Reading a minibinder interface through its mutants

A glutamate surrounded by leucine, alanine and phenylalanine side chains stands out on this target, an ATP-binding protein from Actinomycetes (possibly just one domain of it). Acidic residues and an arginine follow along the helix. The binder is a 92-residue minibinder. All structures here are modeled, so every effect on binding is a prediction rather than a measurement.

Target: MTPQAAQAAVDSACRRLRLPTVRAVIDEAVKVAEREQLTSHGFLAELLLAECDDRDRRSTLRRVAAAGFPRQKWLGDFDF

Starting binder: MSAQQALLRLIAEQLRRRVERAGKSPFFAMMFRRLLKEVLRVTDDPEQAERARRILRLAERAEATRDPEEKERLLREMKREVEELVELVARA

Computed backbone of the complex, before any changes:
Amino acid sequence: MTPQAAQAAVDSACRRLRLPTVRAVIDEAVKVAEREQLTSHGFLAELLLAECDDRDRRSTLRRVAAAGFPRQKWLGDFDF
Amino acid sequence: MSAQQALLRLIAEQLRRRVERAGKSPFFAMMFRRLLKEVLRVTDDPEQAERARRILRLAERAEATRDPEEKERLLREMKREVEELVELVARA
């Protein structure tokens, strides 16, 4: 698989699997992994843990919105 | 309390809990910077925005430096500045 085909496959899979954090950061994350010489498991673990961490933040935002606060001003990037 | 205030307090608390990890993991450093950008997107308070920009500059310098003593100093300053941001948001 070429690097370009891999990039496209990751982007498509992240949309289908609902991994918006991975999708947004993957290009920078690859550069970090190369610079820091991460193992394949280390790279994957850090990436998935970052998604988990950000999901917790998004879950809290969803609970705040469900409590009936005005959503339009602060939900521009977090629409449910 | 407004939804904006609730969100800012949540983000500031997450920054406080995570600043130590951001100094030890490049991926969490990246996530930490993204949280700071969320403060900048959400806040309409100039003092909060300036504090967030200052922390972001410190984080970028801490990620870039190859000097361990400079990195440790920048991380200590980041922790202090994050506590100030938590206090600013709590007072709002």

Mutations are always in the binder, and each mutant is built on and compared with the running best, initially the starting design.

The first mutant is M1Y/R18S/L35F, changing the N-terminus and one position each in helices 1 and 2. The starting design has no reliable docked position, so the old residues have no assignable partners. In the models, these mutations appear to compromise binding. The mutant does not dock convincingly either, leaving no contacts to explain why.

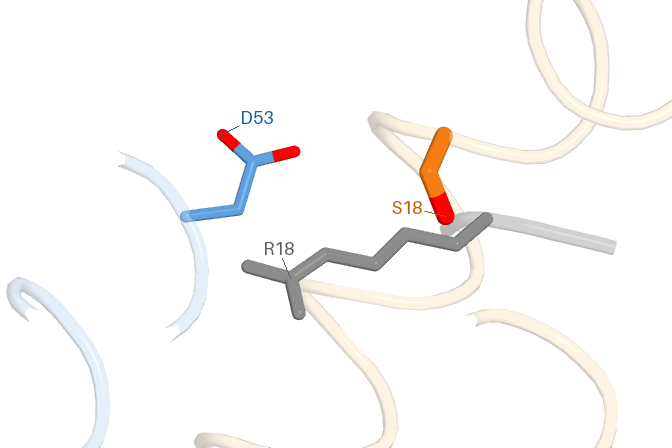
R18S near target D53, with the old side chain gray, the new one orange and target residues blue. Throughout, dashed lines are the polar contacts of just the one model drawn; the text follows the consensus of the predictions, so the two can differ.

A3P/F27Y/R33W alters one position in helix 1 and two in helix 2, again without known partners. Predicted binding deteriorates, and placement stays uncertain. Proline can disturb a helix, but nothing singles it out.

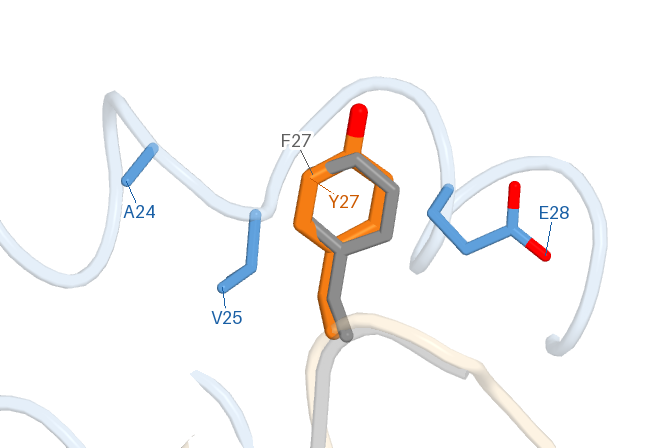
F27Y by target A24, V25 and E28, with the old binder overlaid on the mutant's pose.

M1A/R21E/E38S trims the N-terminus, reverses a charge in helix 1 and removes one in helix 2, all in the same unplaced binder. The change is predicted to hurt binding. There is still no trustworthy interface to interpret.

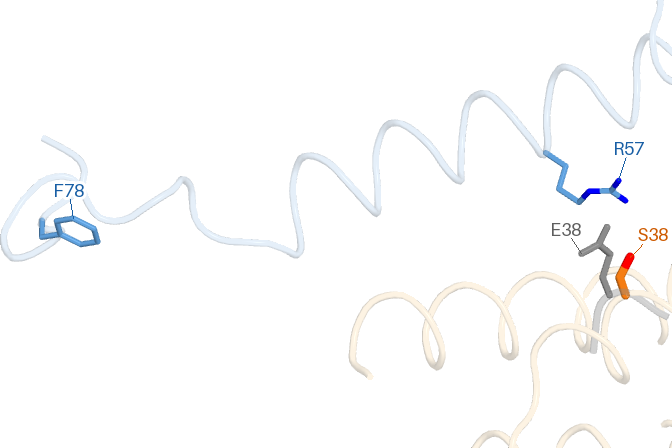
E38S with target R57 and F78.

S25M replaces a serine, also without assigned contacts, in the loop before helix 2. Modeled association is strongly favored over the running best, and the mutation is kept. The binder now has a defined position, with M25 grazing target G42, A45 and E46. Such light contact hardly explains so large a gain; methionine may also influence how the loop presents helix 2.

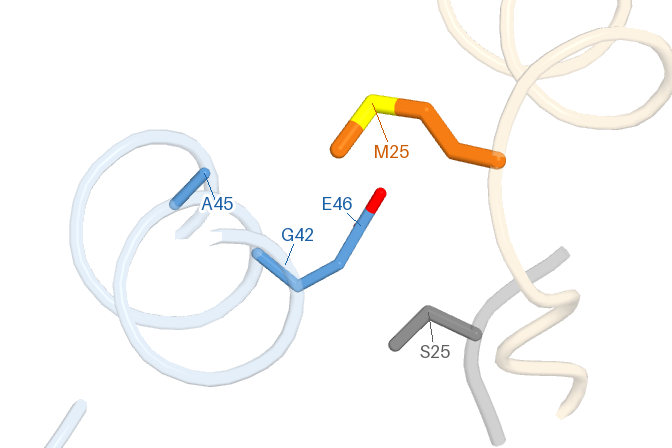
S25M by target G42, A45 and E46, with the old binder overlaid on the mutant's pose.

Next is A6V/F27V/M31Y. In helix 1, A6 brushes target T60 and V64. In helix 2, F27 skims target V32 and M31 rests on A50. The modeled interface is plausibly less stable. V27 packs against target E46 and Y31 reaches T21 and hydrogen-bonds to D54, but V6 only grazes T60. The binder shifts and loses packing on target L38 and A29, which may outweigh the gains.

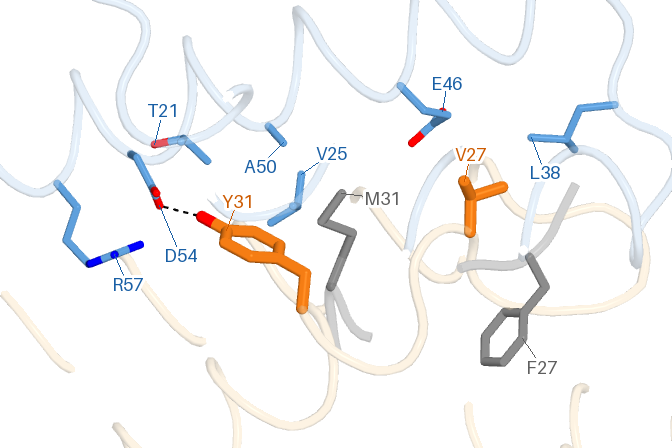
M31Y and F27V among target T21, V25, L38, E46, A50, D54 and R57.

M31Y alone tests the methionine lying against target A50. This binder is predicted to engage less tightly than the running best. Y31 keeps A50 and hydrogen-bonds to target D53, yet the binder moves and its F28 leaves target V32 and L38. In this setting, the larger ring apparently costs packing elsewhere.

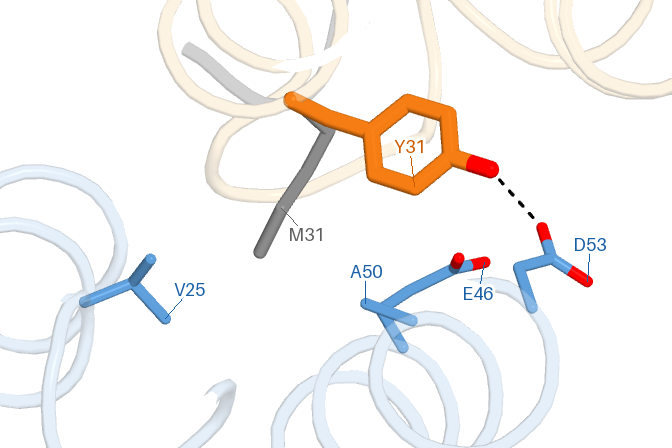
M31Y with target V25, E46, A50 and D53.

A6V/R18N/F27V revisits the lightly touching A6 and F27 and replaces R18, which forms salt bridges with target E46 and D53. The combination appears to boost predicted binding greatly and becomes the running best. The binder resettles: V6 packs on target L61, V64 and F69, while N18 hydrogen-bonds to D53. V27 fits against target A29, F43 and E46, and its backbone hydrogen-bonds to E46.

Perhaps removing the arginine frees that glutamate to meet the start of helix 2, where exposed backbone NH groups welcome a negative charge. Both valines also appeared in a less favorable mutant, so the credit belongs to the combination.

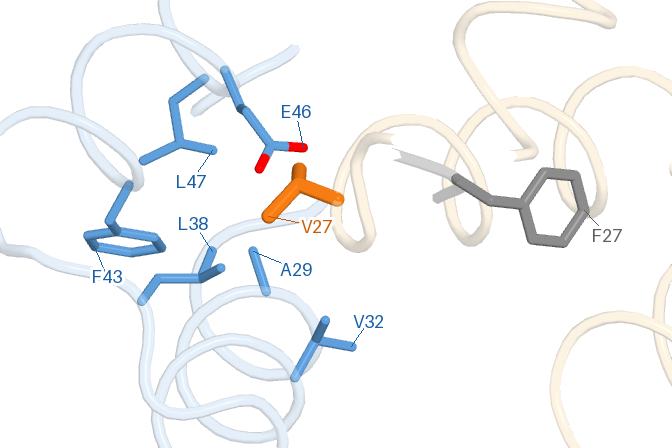
F27V among target A29, V32, L38, F43, E46 and L47, with the old binder overlaid on the mutant's pose.

L7F/F28W/L35E touches both helices. L7 packs on target L61 and F78, and L35 just reaches R57. F28 covers target E46, L49 and A50 and makes a backbone hydrogen bond to E46. Computed binding deteriorates sharply. W28 adds contacts and E35 pairs with target R57, but F7 loses L61, and binder V6 and I11 lose packing too. The bulkier rings may unseat helix 1, though no single mutation can be blamed.

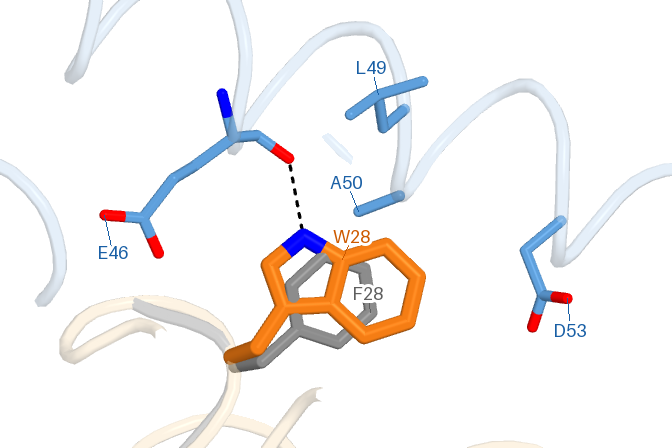
F28W with target E46, L49, A50 and D53.

Q4E/L7D/L35M changes Q4, which leans on target F78, along with L7 on L61 and F78 and the peripheral L35. The change is predicted to hurt binding badly, and no credible docking remains. A likely cause is placing carboxylates against a hydrophobic patch, where they would shed water without finding a partner.

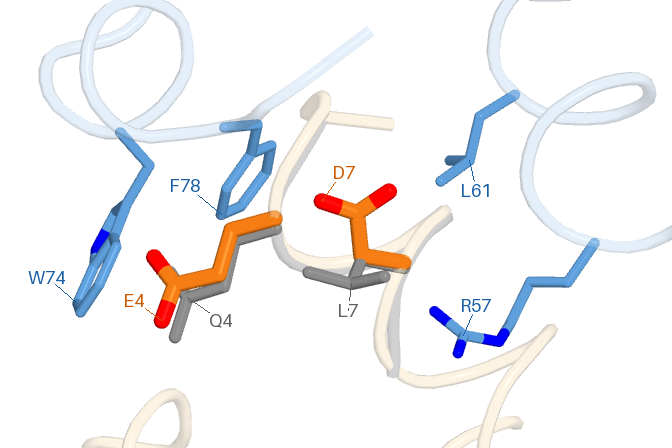
L7D and Q4E by target R57, L61, W74 and F78, with the mutant overlaid on the earlier pose.

In L10F/Q14E/V27R, the old L10 lies on target R57, T60 and L61, Q14 hydrogen-bonds to D54 and R57, and V27 sits against A29, F43 and E46. Modeled association is heavily disfavored relative to the running best. The binder docks differently, with F10 moving toward target V64 and E14 holding no consistent contact. R27 forms salt bridges with target E46 and D53 but abandons valine's niche. Arginine is probably too long and polar for that spot, and E14 may be repelled by the aspartates.

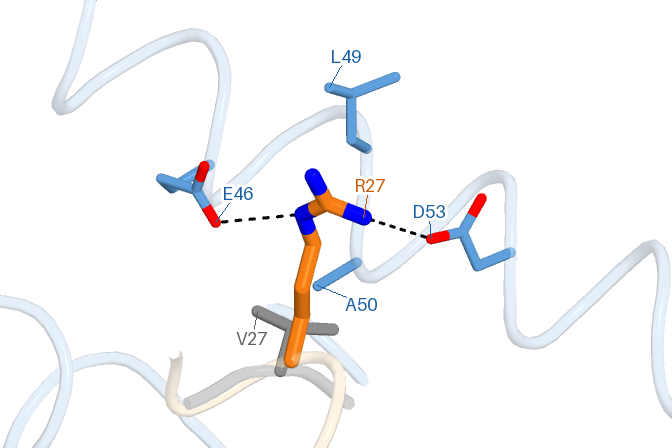
V27R with target E46, L49, A50 and D53, with the old binder overlaid on the mutant's pose.

M25G/F28M/V42E replaces M25 on target E46, F28 on E46, L49 and A50, and V42 in helix 2 on F78. The modeled interface is plausibly as stable as before, and the running best stays. G25 makes only slight contact and E42 leaves the target, while M28 retains its backbone bond to E46. A new salt bridge from binder E38 to target R57 may offset the lost packing. Methionine 25 thus seems dispensable in this combination.

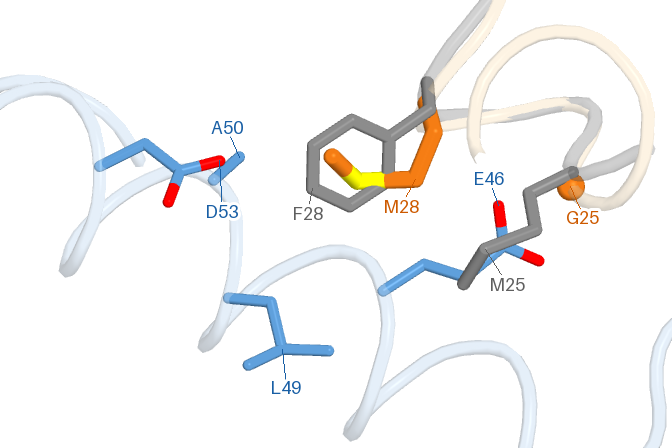
F28M and M25G with target E46, L49, A50 and D53.

R21P/V27F/M30L alters R21 in helix 1, paired with target D53, plus V27 in its niche and M30, spread across target V25, E28, A29 and V32. This binder is predicted to engage far less tightly than the running best, with no dependable placement. Proline could break the helix, phenylalanine could crowd the niche, and branched leucine may fit worse than flexible methionine. These effects cannot be separated.

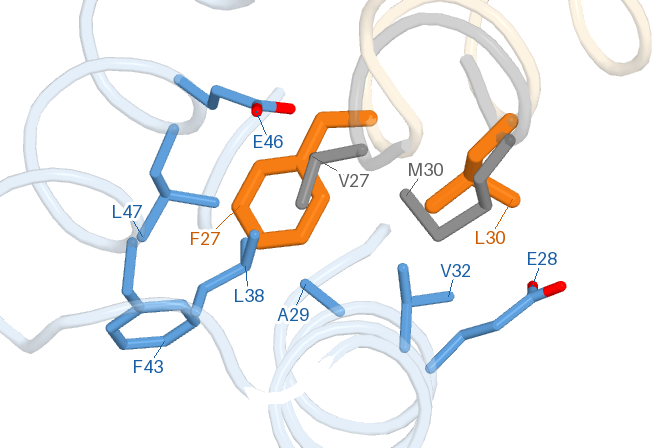
V27F and M30L among target E28, A29, V32, L38, F43, E46 and L47.

L35A shortens the leucine that brushes target R57. In the models it appears neutral, and it is not carried forward. A35 has no lasting contact, and binder R17 replaces R21 as the salt-bridge partner of target D53. The leucine probably contributes little.

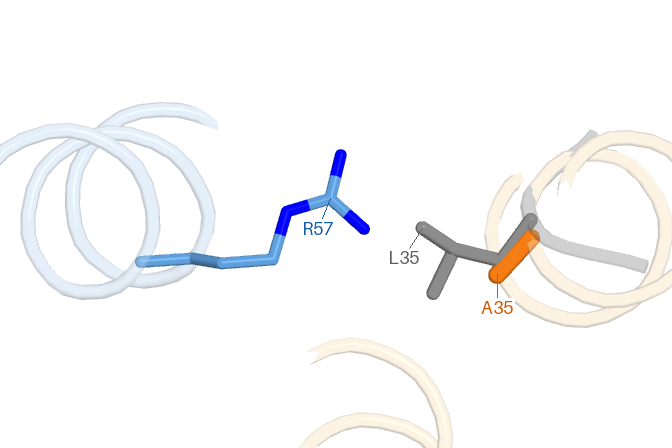
L35A with target R57.

F28M/M31Y/L35K changes one face of helix 2, where F28 covers target E46, L49 and A50, M31 touches V25 and A50, and L35 skims R57. Predicted binding improves, making this the running best. M28 preserves the phenylalanine's contacts. Y31 packs on target T21, A50, D53 and D54 and hydrogen-bonds to D53. K35 pairs with target D54, despite lying near the positive R57.

M31Y alone was unfavorable earlier, so context seems to matter. The resettled binder or the slimmer residue at 28 may now leave room for the ring.

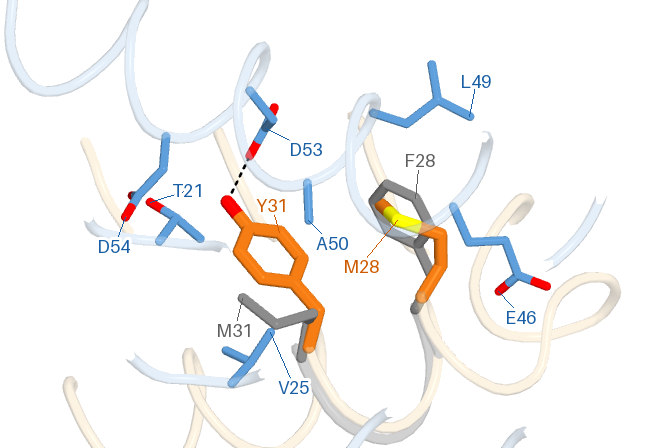
M31Y and F28M among target T21, V25, E46, L49, A50, D53 and D54.

Q4E/R21I/P26V changes Q4, now without a regular partner, R21, which grazes target L49, and P26, which starts helix 2 against E36 and L38. The change is predicted to hurt binding severely. E4 hydrogen-bonds to the backbone of target Q72 and K73, but I21 and V26 lose touch. As the binder shifts, its L10 leaves target L61 and its Q14 loses the bond to D54. Losing proline's packing and rigidity may contribute.

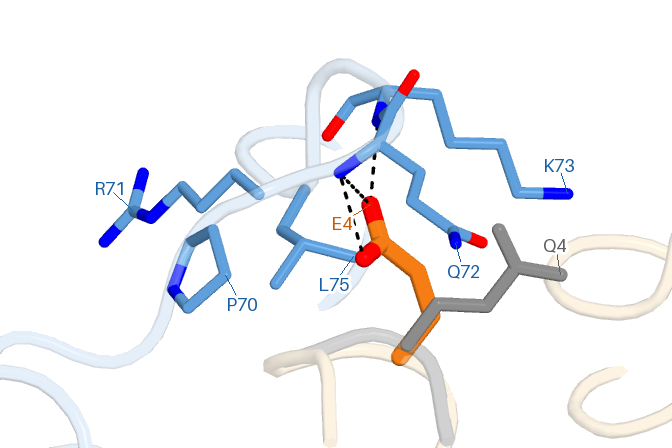
Q4E by target P70, R71, Q72, K73 and L75, with the old binder overlaid on the mutant's pose.

V27A/Y31N/R34I shrinks three helix 2 residues. V27 touches target A29, V32, F43 and E46, Y31 spans T21 to the aspartates, and R34 lies on V25 and pairs with E28. Modeled association is strongly disfavored relative to the running best. A27 and I34 lose steady contact, N31 only brushes target A50 and D54, and the binder slides. Removing packing and polar anchors together probably leaves the helix too little to hold.

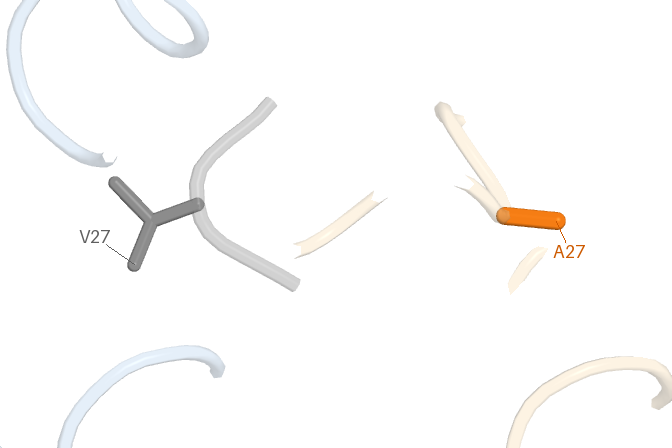
V27A, with the old binder overlaid on the mutant's pose and no target residue close enough to draw.

The best design overall carries A6V/R18N/S25M/F27V/F28M/M31Y/L35K. It has a confidently modeled interface and is predicted to bind far better than the start.

Final binder: MSAQQVLLRLIAEQLRRNVERAGKMPVMAMYFRRKLKEVLRVTDDPEQAERARRILRLAERAEATRDPEEKERLLREMKREVEELVELVARA

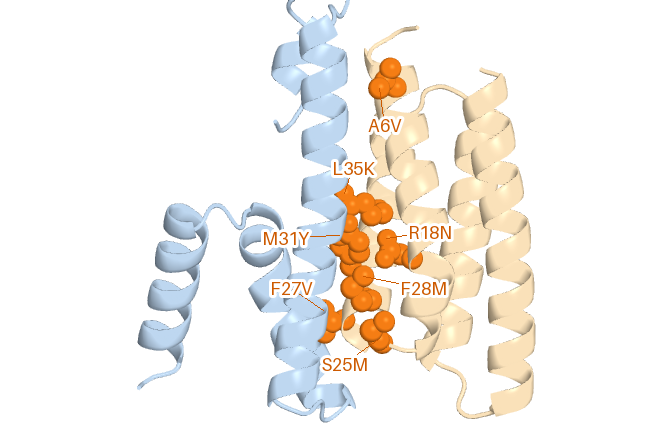
The final complex, with the target pale blue, the binder pale orange and side chains that differ from the start as orange spheres.

For this target, the predictions favor two hydrophobic footholds with polar contacts between them. On binder helix 1, compact nonpolar A3, V6, L7 and L10 cover target L61, V64, F69 and F78. On helix 2, they favor P26 against target L38, valine at 27 beside A29, V32 and F43, and flexible methionines at 28 and 30. The backbone at 27 and 28 hydrogen-bonds to target E46.

The target's D53 and D54 suit hydrogen-bond donors and positive charges, supplied by binder Q14, R17, N18, K35 and, in the right setting, Y31. Binder R34 pairs with target E28.

Though the evidence comes mostly from combined mutations, the predictions argue against acids at binder 7 or 14, bulky rings at 7 or 10, and much larger or smaller residues at 27. An added salt bridge or hydrogen bond is not expected to help if it displaces the existing packing.